Tuning a minibinder against the small subunit of a glycerol dehydratase reactivation factor

The target, from Fusobacteriaceae: MDNRPNITLFCSDNIDREYINEILWGIEEEEIPYLLKIVPSKEVVKENYVSGTLEIGIGVLENGDALLTTRKYDKEYIQKANIFVEKNKLRDLGSNGARLVKGLPLR

The starting design, an 87-residue minibinder: DPGGVSVEVRQLSRNRAVVIVRDRNGNEIDRLGPPFDPEDPDIVDEIVDFLAEALTKPLSEEELEEALRQIREKLERLREEMLEELQ

The site centers on the target strand from Y34 to I38, together with helix residues R17 and E28, loop residues E31 and P33, and the N-terminal stretch from M1 to P5. The binder lays its third strand alongside, with backbone hydrogen bonds from its I29, R31 and G33 to the target's I38, L36 and Y34, respectively. Every structure and binding effect described here is a computational prediction, not a measurement. Each round mutates the incumbent, the best design so far.

1. How does P34V look for binding? Promising: predicted binding improves, and the variant becomes the incumbent. In the binder's third strand, proline rests against target E28 and Y34, whereas valine only grazes target N3 and P33. Meanwhile, binder L12 gains contact with target E28. The benefit may therefore come from a resettling of the interface more than from valine's own contacts.

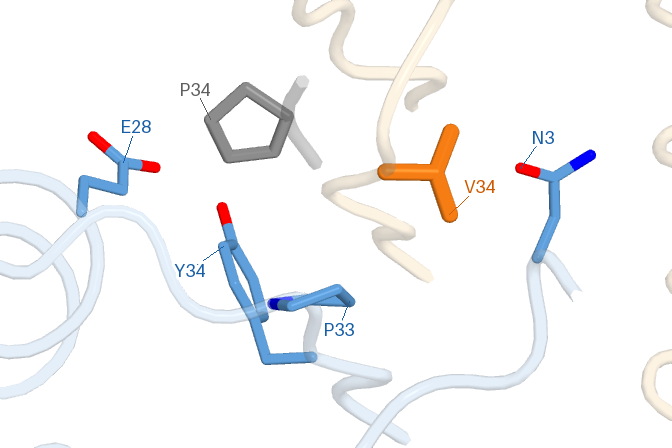
P34V is shown with target N3, E28, P33 and Y34, with the old side chain gray, the new one orange and target residues blue. In every panel, a dashed line is a polar contact in that particular model; some don't hold up in repeat predictions, and the text doesn't count them.

2. Does I43M enhance binding to the target? No, it sharply reduces predicted binding, and the incumbent stays. I43, in the binder's first helix, only brushes target N3, yet the methionine variant cannot be placed reliably on the target. So faint a contact does not explain so large a loss.

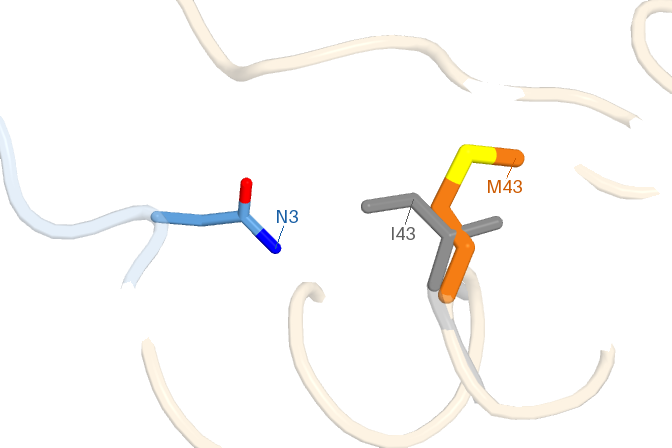
I43M is shown near target N3, with the variant laid onto the earlier design's pose.

3. Would you keep or drop the variant with R16V and F50M? Drop it; modelled binding suffers badly. R16, in the binder's second strand, lies against target E31 and hydrogen-bonds to its backbone, while F50 in the first helix meets target P5 and L35. The variant has no dependable bound arrangement. Losing either the hydrogen-bond donor or the aromatic ring could matter, and this round cannot separate them.

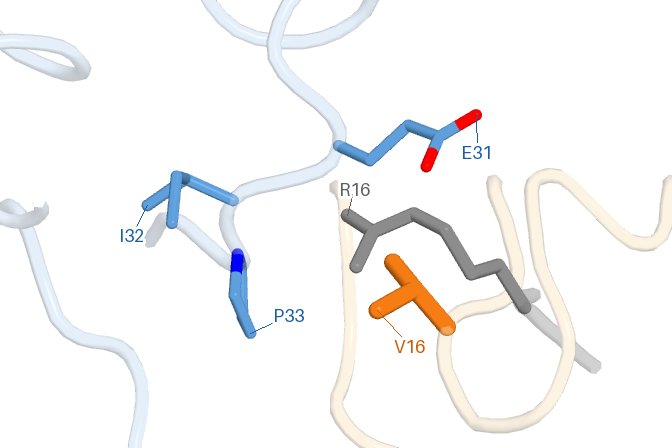
R16V is shown with target E31, I32 and P33.

4. How does V18I look for binding? Very poor; computed binding deteriorates steeply, and the mutation is discarded. V18, in the binder's second strand, makes only glancing contact with target Y34. With isoleucine, no convincing complex emerges. There may be no room for an extra carbon, though the contacts do not establish that.

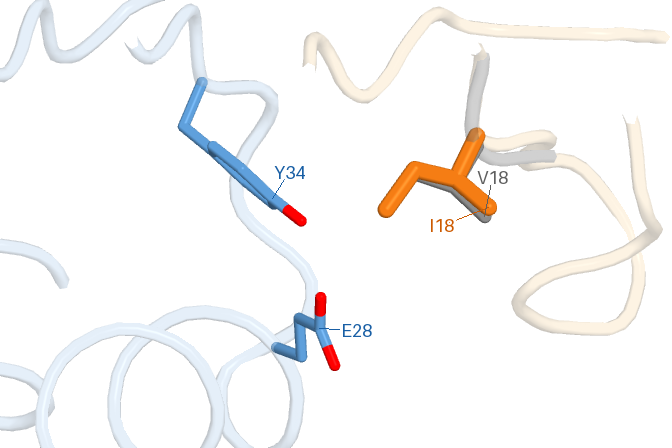
V18I is shown with target E28 and Y34, with the variant laid onto the earlier design's pose.

5. Does I43A enhance binding? No, predicted binding is essentially unaltered, and the incumbent keeps I43. Alanine gives up this helix position's faint touch on target N3 and finds no lasting replacement. That contact seems dispensable, which suggests that the trouble in round 2 comes from adding methionine rather than removing isoleucine.

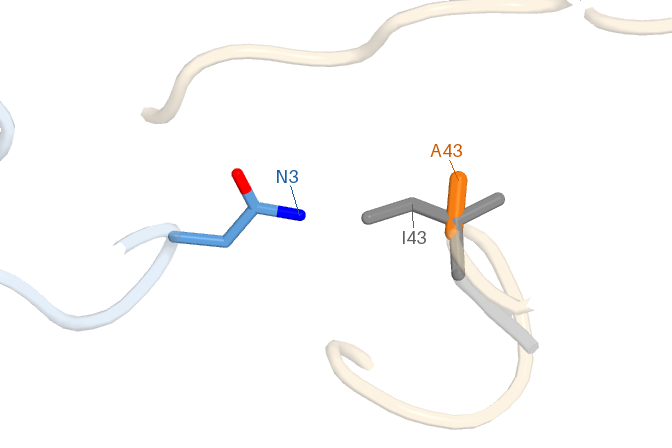
I43A is shown with target N3.

6. Would you keep L32V or drop it? Drop it; binding is expected to suffer greatly. L32 sits in the binder's third strand against target L35, and the valine variant finds no trustworthy position on the target. Valine is shorter and branches closer to the backbone, so it may fail to fill the space that leucine occupies.

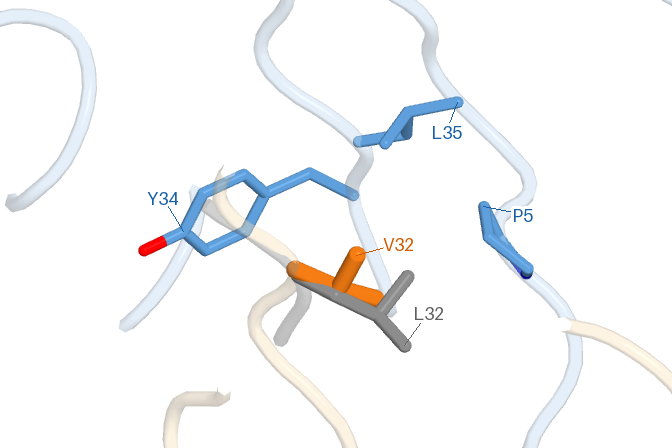
L32V is shown with target P5, Y34 and L35.

7. How does E46D look for binding? Unremarkable, with modelled binding about unchanged, so E46 stays. This glutamate in the binder's first helix hydrogen-bonds to target N3, while the shorter aspartate merely skims target M1 and N3. The bond appears to be worth little, perhaps because water can satisfy the same polar groups.

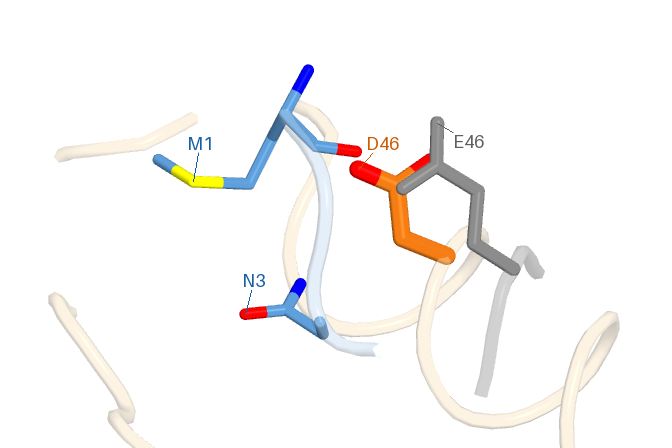
E46D is shown with target M1 and N3.

8. Does R16Q enhance binding? Yes, it enhances predicted binding and joins P34V in the incumbent. This second-strand residue still leans on target E31, but its hydrogen bond moves from the backbone of target E31 to that of target E28. A shorter, neutral donor may fit better here. Although both partners are acidic, bonding to their backbone requires no positive charge.

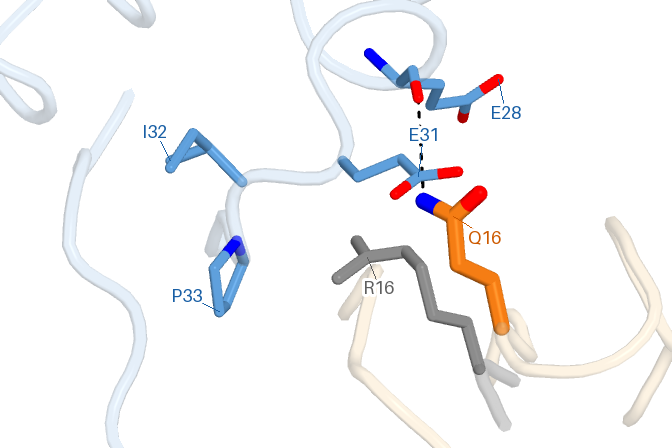
R16Q is shown with target E28, E31, I32 and P33.

9. Would you keep or drop the pair Q16I and E28A? Drop it; computed binding suffers severely. Isoleucine cannot supply binder Q16's side-chain hydrogen bond to the target backbone, and alanine cannot form the salt bridge from the binder's loop residue E28 to target R17. No reliable complex results, but with both polar links removed together, neither mutation can take the blame alone.

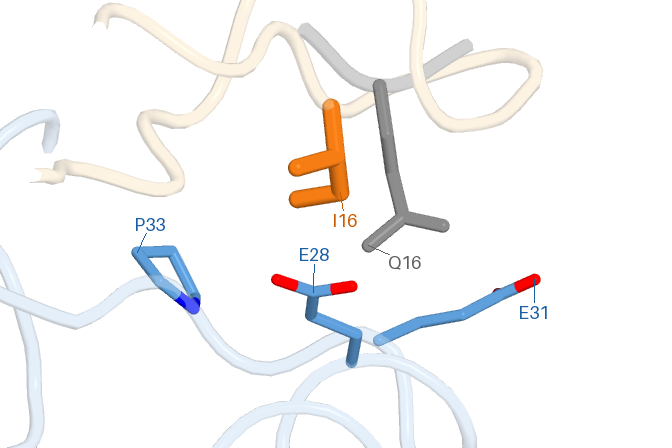
Q16I is shown with target E28, E31 and P33.

10. How does L55K look for binding? Poor; predicted binding deteriorates, and L55 stays. In the binder's first helix, leucine and lysine alike only graze target K37, so the contacts leave the loss unexplained. A positive charge near another lysine, or poorer packing within the binder, might be responsible.

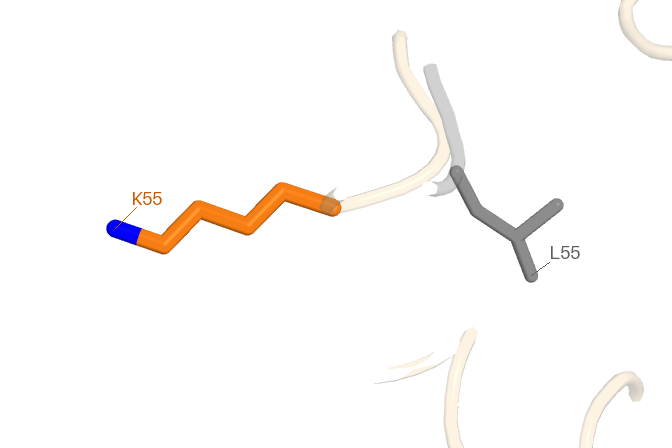
L55K is shown with the old binder laid onto the new pose and no target residue close enough to draw.

11. Does L32I enhance binding? No, it reduces modelled binding, and the incumbent stands. Isoleucine keeps this third-strand position in contact with target L35, so greasy contact alone is apparently not enough. Both isoleucine and valine branch at the beta carbon and both fare worse than leucine, the smaller valine much more so. Shape and reach probably both count.

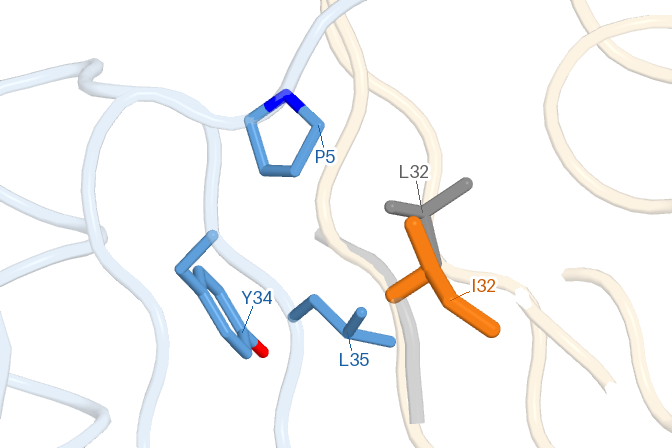
L32I is shown with target P5, Y34 and L35.

12. Would you keep G33A or drop it? Either way; predicted binding hardly shifts, and the incumbent retains glycine. Alanine preserves the third strand's backbone hydrogen bond to target Y34 and adds packing against that residue, but binder Q16 loses its bond to the backbone of target E28. The gain and the loss may cancel.

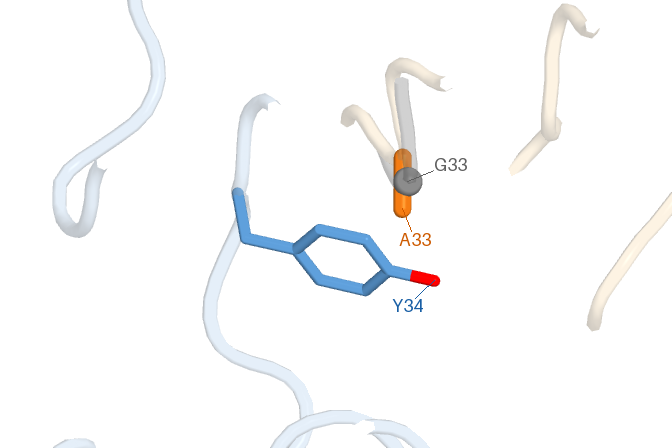
G33A is shown with target Y34.

13. How do E28W and I43S together look for binding? Very poor; computed binding falls a long way, and neither is kept. Tryptophan removes the binder loop's salt bridge to target R17, while serine replaces a helix residue that now has no consistent target contact. The variant cannot be positioned with any certainty. The echo of round 9 hints that the bridge matters, but serine could also unsettle the binder's helix.

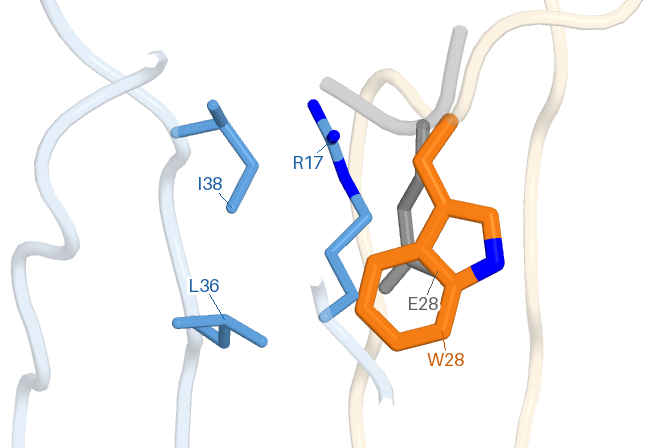
E28W is shown with target R17, L36 and I38.

14. Does F50L enhance binding? No, it is predicted to reduce binding, so F50 remains. From the binder's first helix, phenylalanine presses against target L35, whereas leucine meets target N3 and R4 instead. Trading a hydrophobic partner for polar ones is a plausible cost, and the larger ring may be needed to reach the target strand.

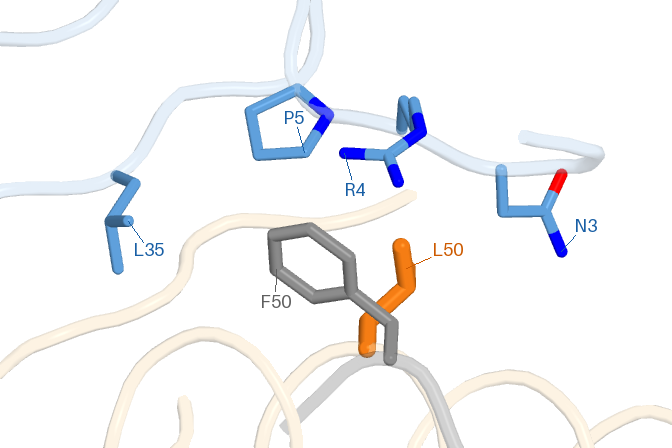
F50L is shown with target N3, R4, P5 and L35.

15. Would you keep or drop I29Y combined with P35A? Drop it; modelled binding suffers. Both sit in the binder's third strand. Tyrosine maintains the backbone hydrogen bond to target I38, but alanine exchanges proline's snug contact with target P33 for light touches on target N3 and P33. Binder I43 gains contact with target N3, evidently too little to compensate. Either mutation could cause the decline.

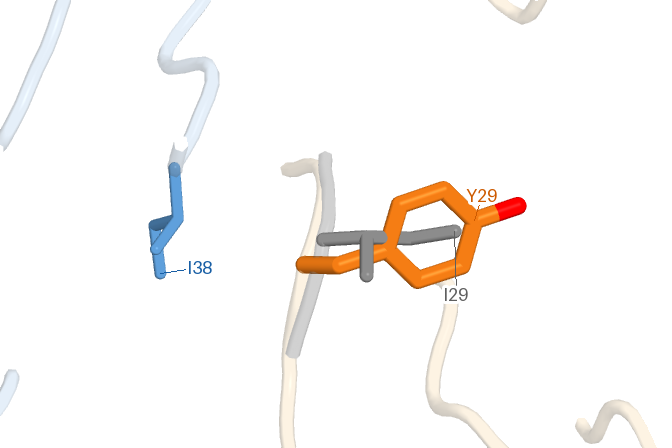
I29Y is shown with target I38.

16. How does the pair N15Q and I29P look for binding? Very poor; predicted binding deteriorates drastically, and both are discarded. In the incumbent, loop residue N15 just brushes target E31, while I29 pairs with the backbone of target I38. The variant yields no credible complex. Proline lacks an amide hydrogen and tends to disrupt strand pairing, making it the likelier culprit, though it is not tested alone.

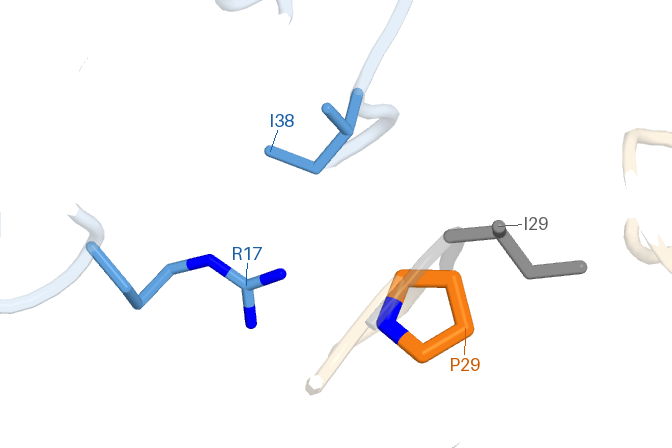
I29P is shown with target R17 and I38.

17. Does R31I enhance binding? Yes, it enhances computed binding and enters the incumbent. Arginine in the binder's third strand lies against target R17, Y34 and L36, bringing its positive charge close to that of R17. Isoleucine gives up the Y34 contact but keeps the others, including the backbone hydrogen bond to L36. Relief of charge repulsion probably helps, as may isoleucine's preference for strands.

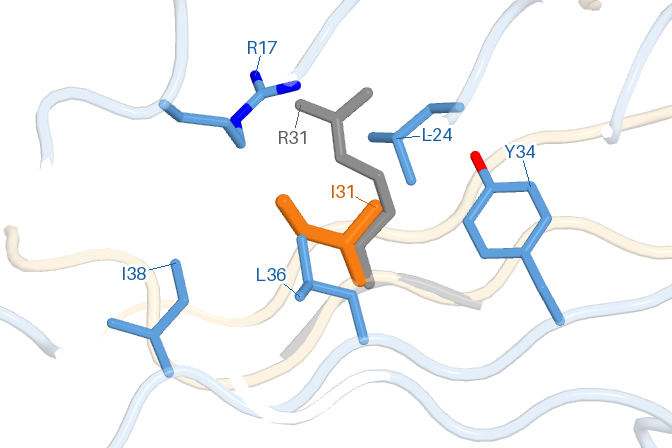
R31I is shown with target R17, L24, Y34, L36 and I38.

18. Would you keep or drop D30L together with P35N? Keep it; predicted binding improves, and both third-strand mutations are carried forward. Binder position 30 trades a salt bridge with target K37 for hydrophobic contact with target L35. Position 35 loosens its hold on target P33, now only skimming it and target D2, N3 and E31, and binder F50 loses a contact with target R4. Covering target L35 more fully is an appealing explanation, but neither mutation is isolated.

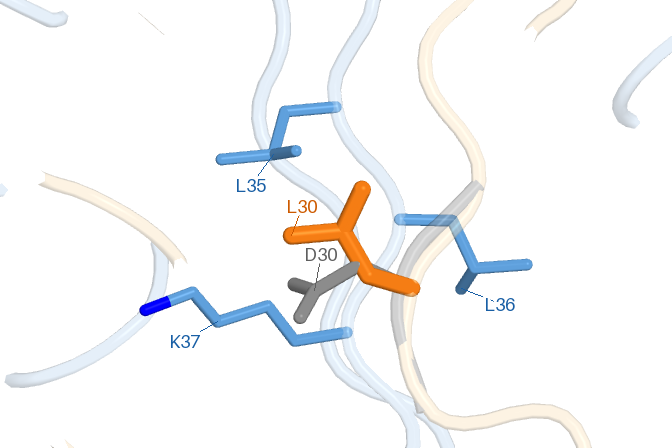
D30L is shown with target L35, L36 and K37.

The best design overall carries R16Q, D30L, R31I, P34V and P35N. It is predicted to bind far better than the starting design, and its interface is modelled with confidence.

Its sequence: DPGGVSVEVRQLSRNQAVVIVRDRNGNEILILGVNFDPEDPDIVDEIVDFLAEALTKPLSEEELEEALRQIREKLERLREEMLEELQ

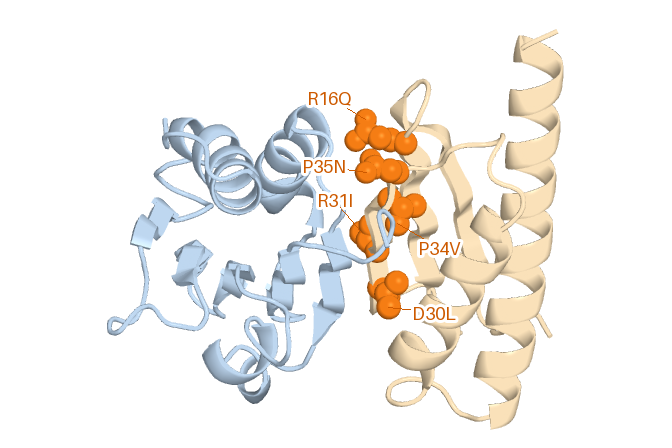
The whole final complex is shown with the target pale blue, the binder pale orange and the side chains that differ from the start as orange spheres.

Against this target, the predictions favor a binder strand whose positions 29, 31 and 33 pair with the backbone of target I38, L36 and Y34. They favor hydrophobic side chains around target L35: leucine at binder position 32, phenylalanine at 50 and, with less direct support, leucine at 30. Beside target R17, they prefer uncharged isoleucine to arginine at binder position 31, and the best design keeps a salt-bridging glutamate at 28. Toward target E28 and E31, they favor glutamine as a neutral hydrogen-bond donor at binder position 16, along with valine over proline at 34.

The predictions argue against beta-branched residues at binder position 32, leucine at 50 and probably proline at 29. They also warn that a residue with little target contact is not necessarily free to change: the binder tolerates I43A and E46D, but V18I, I43M and L55K all weaken predicted binding.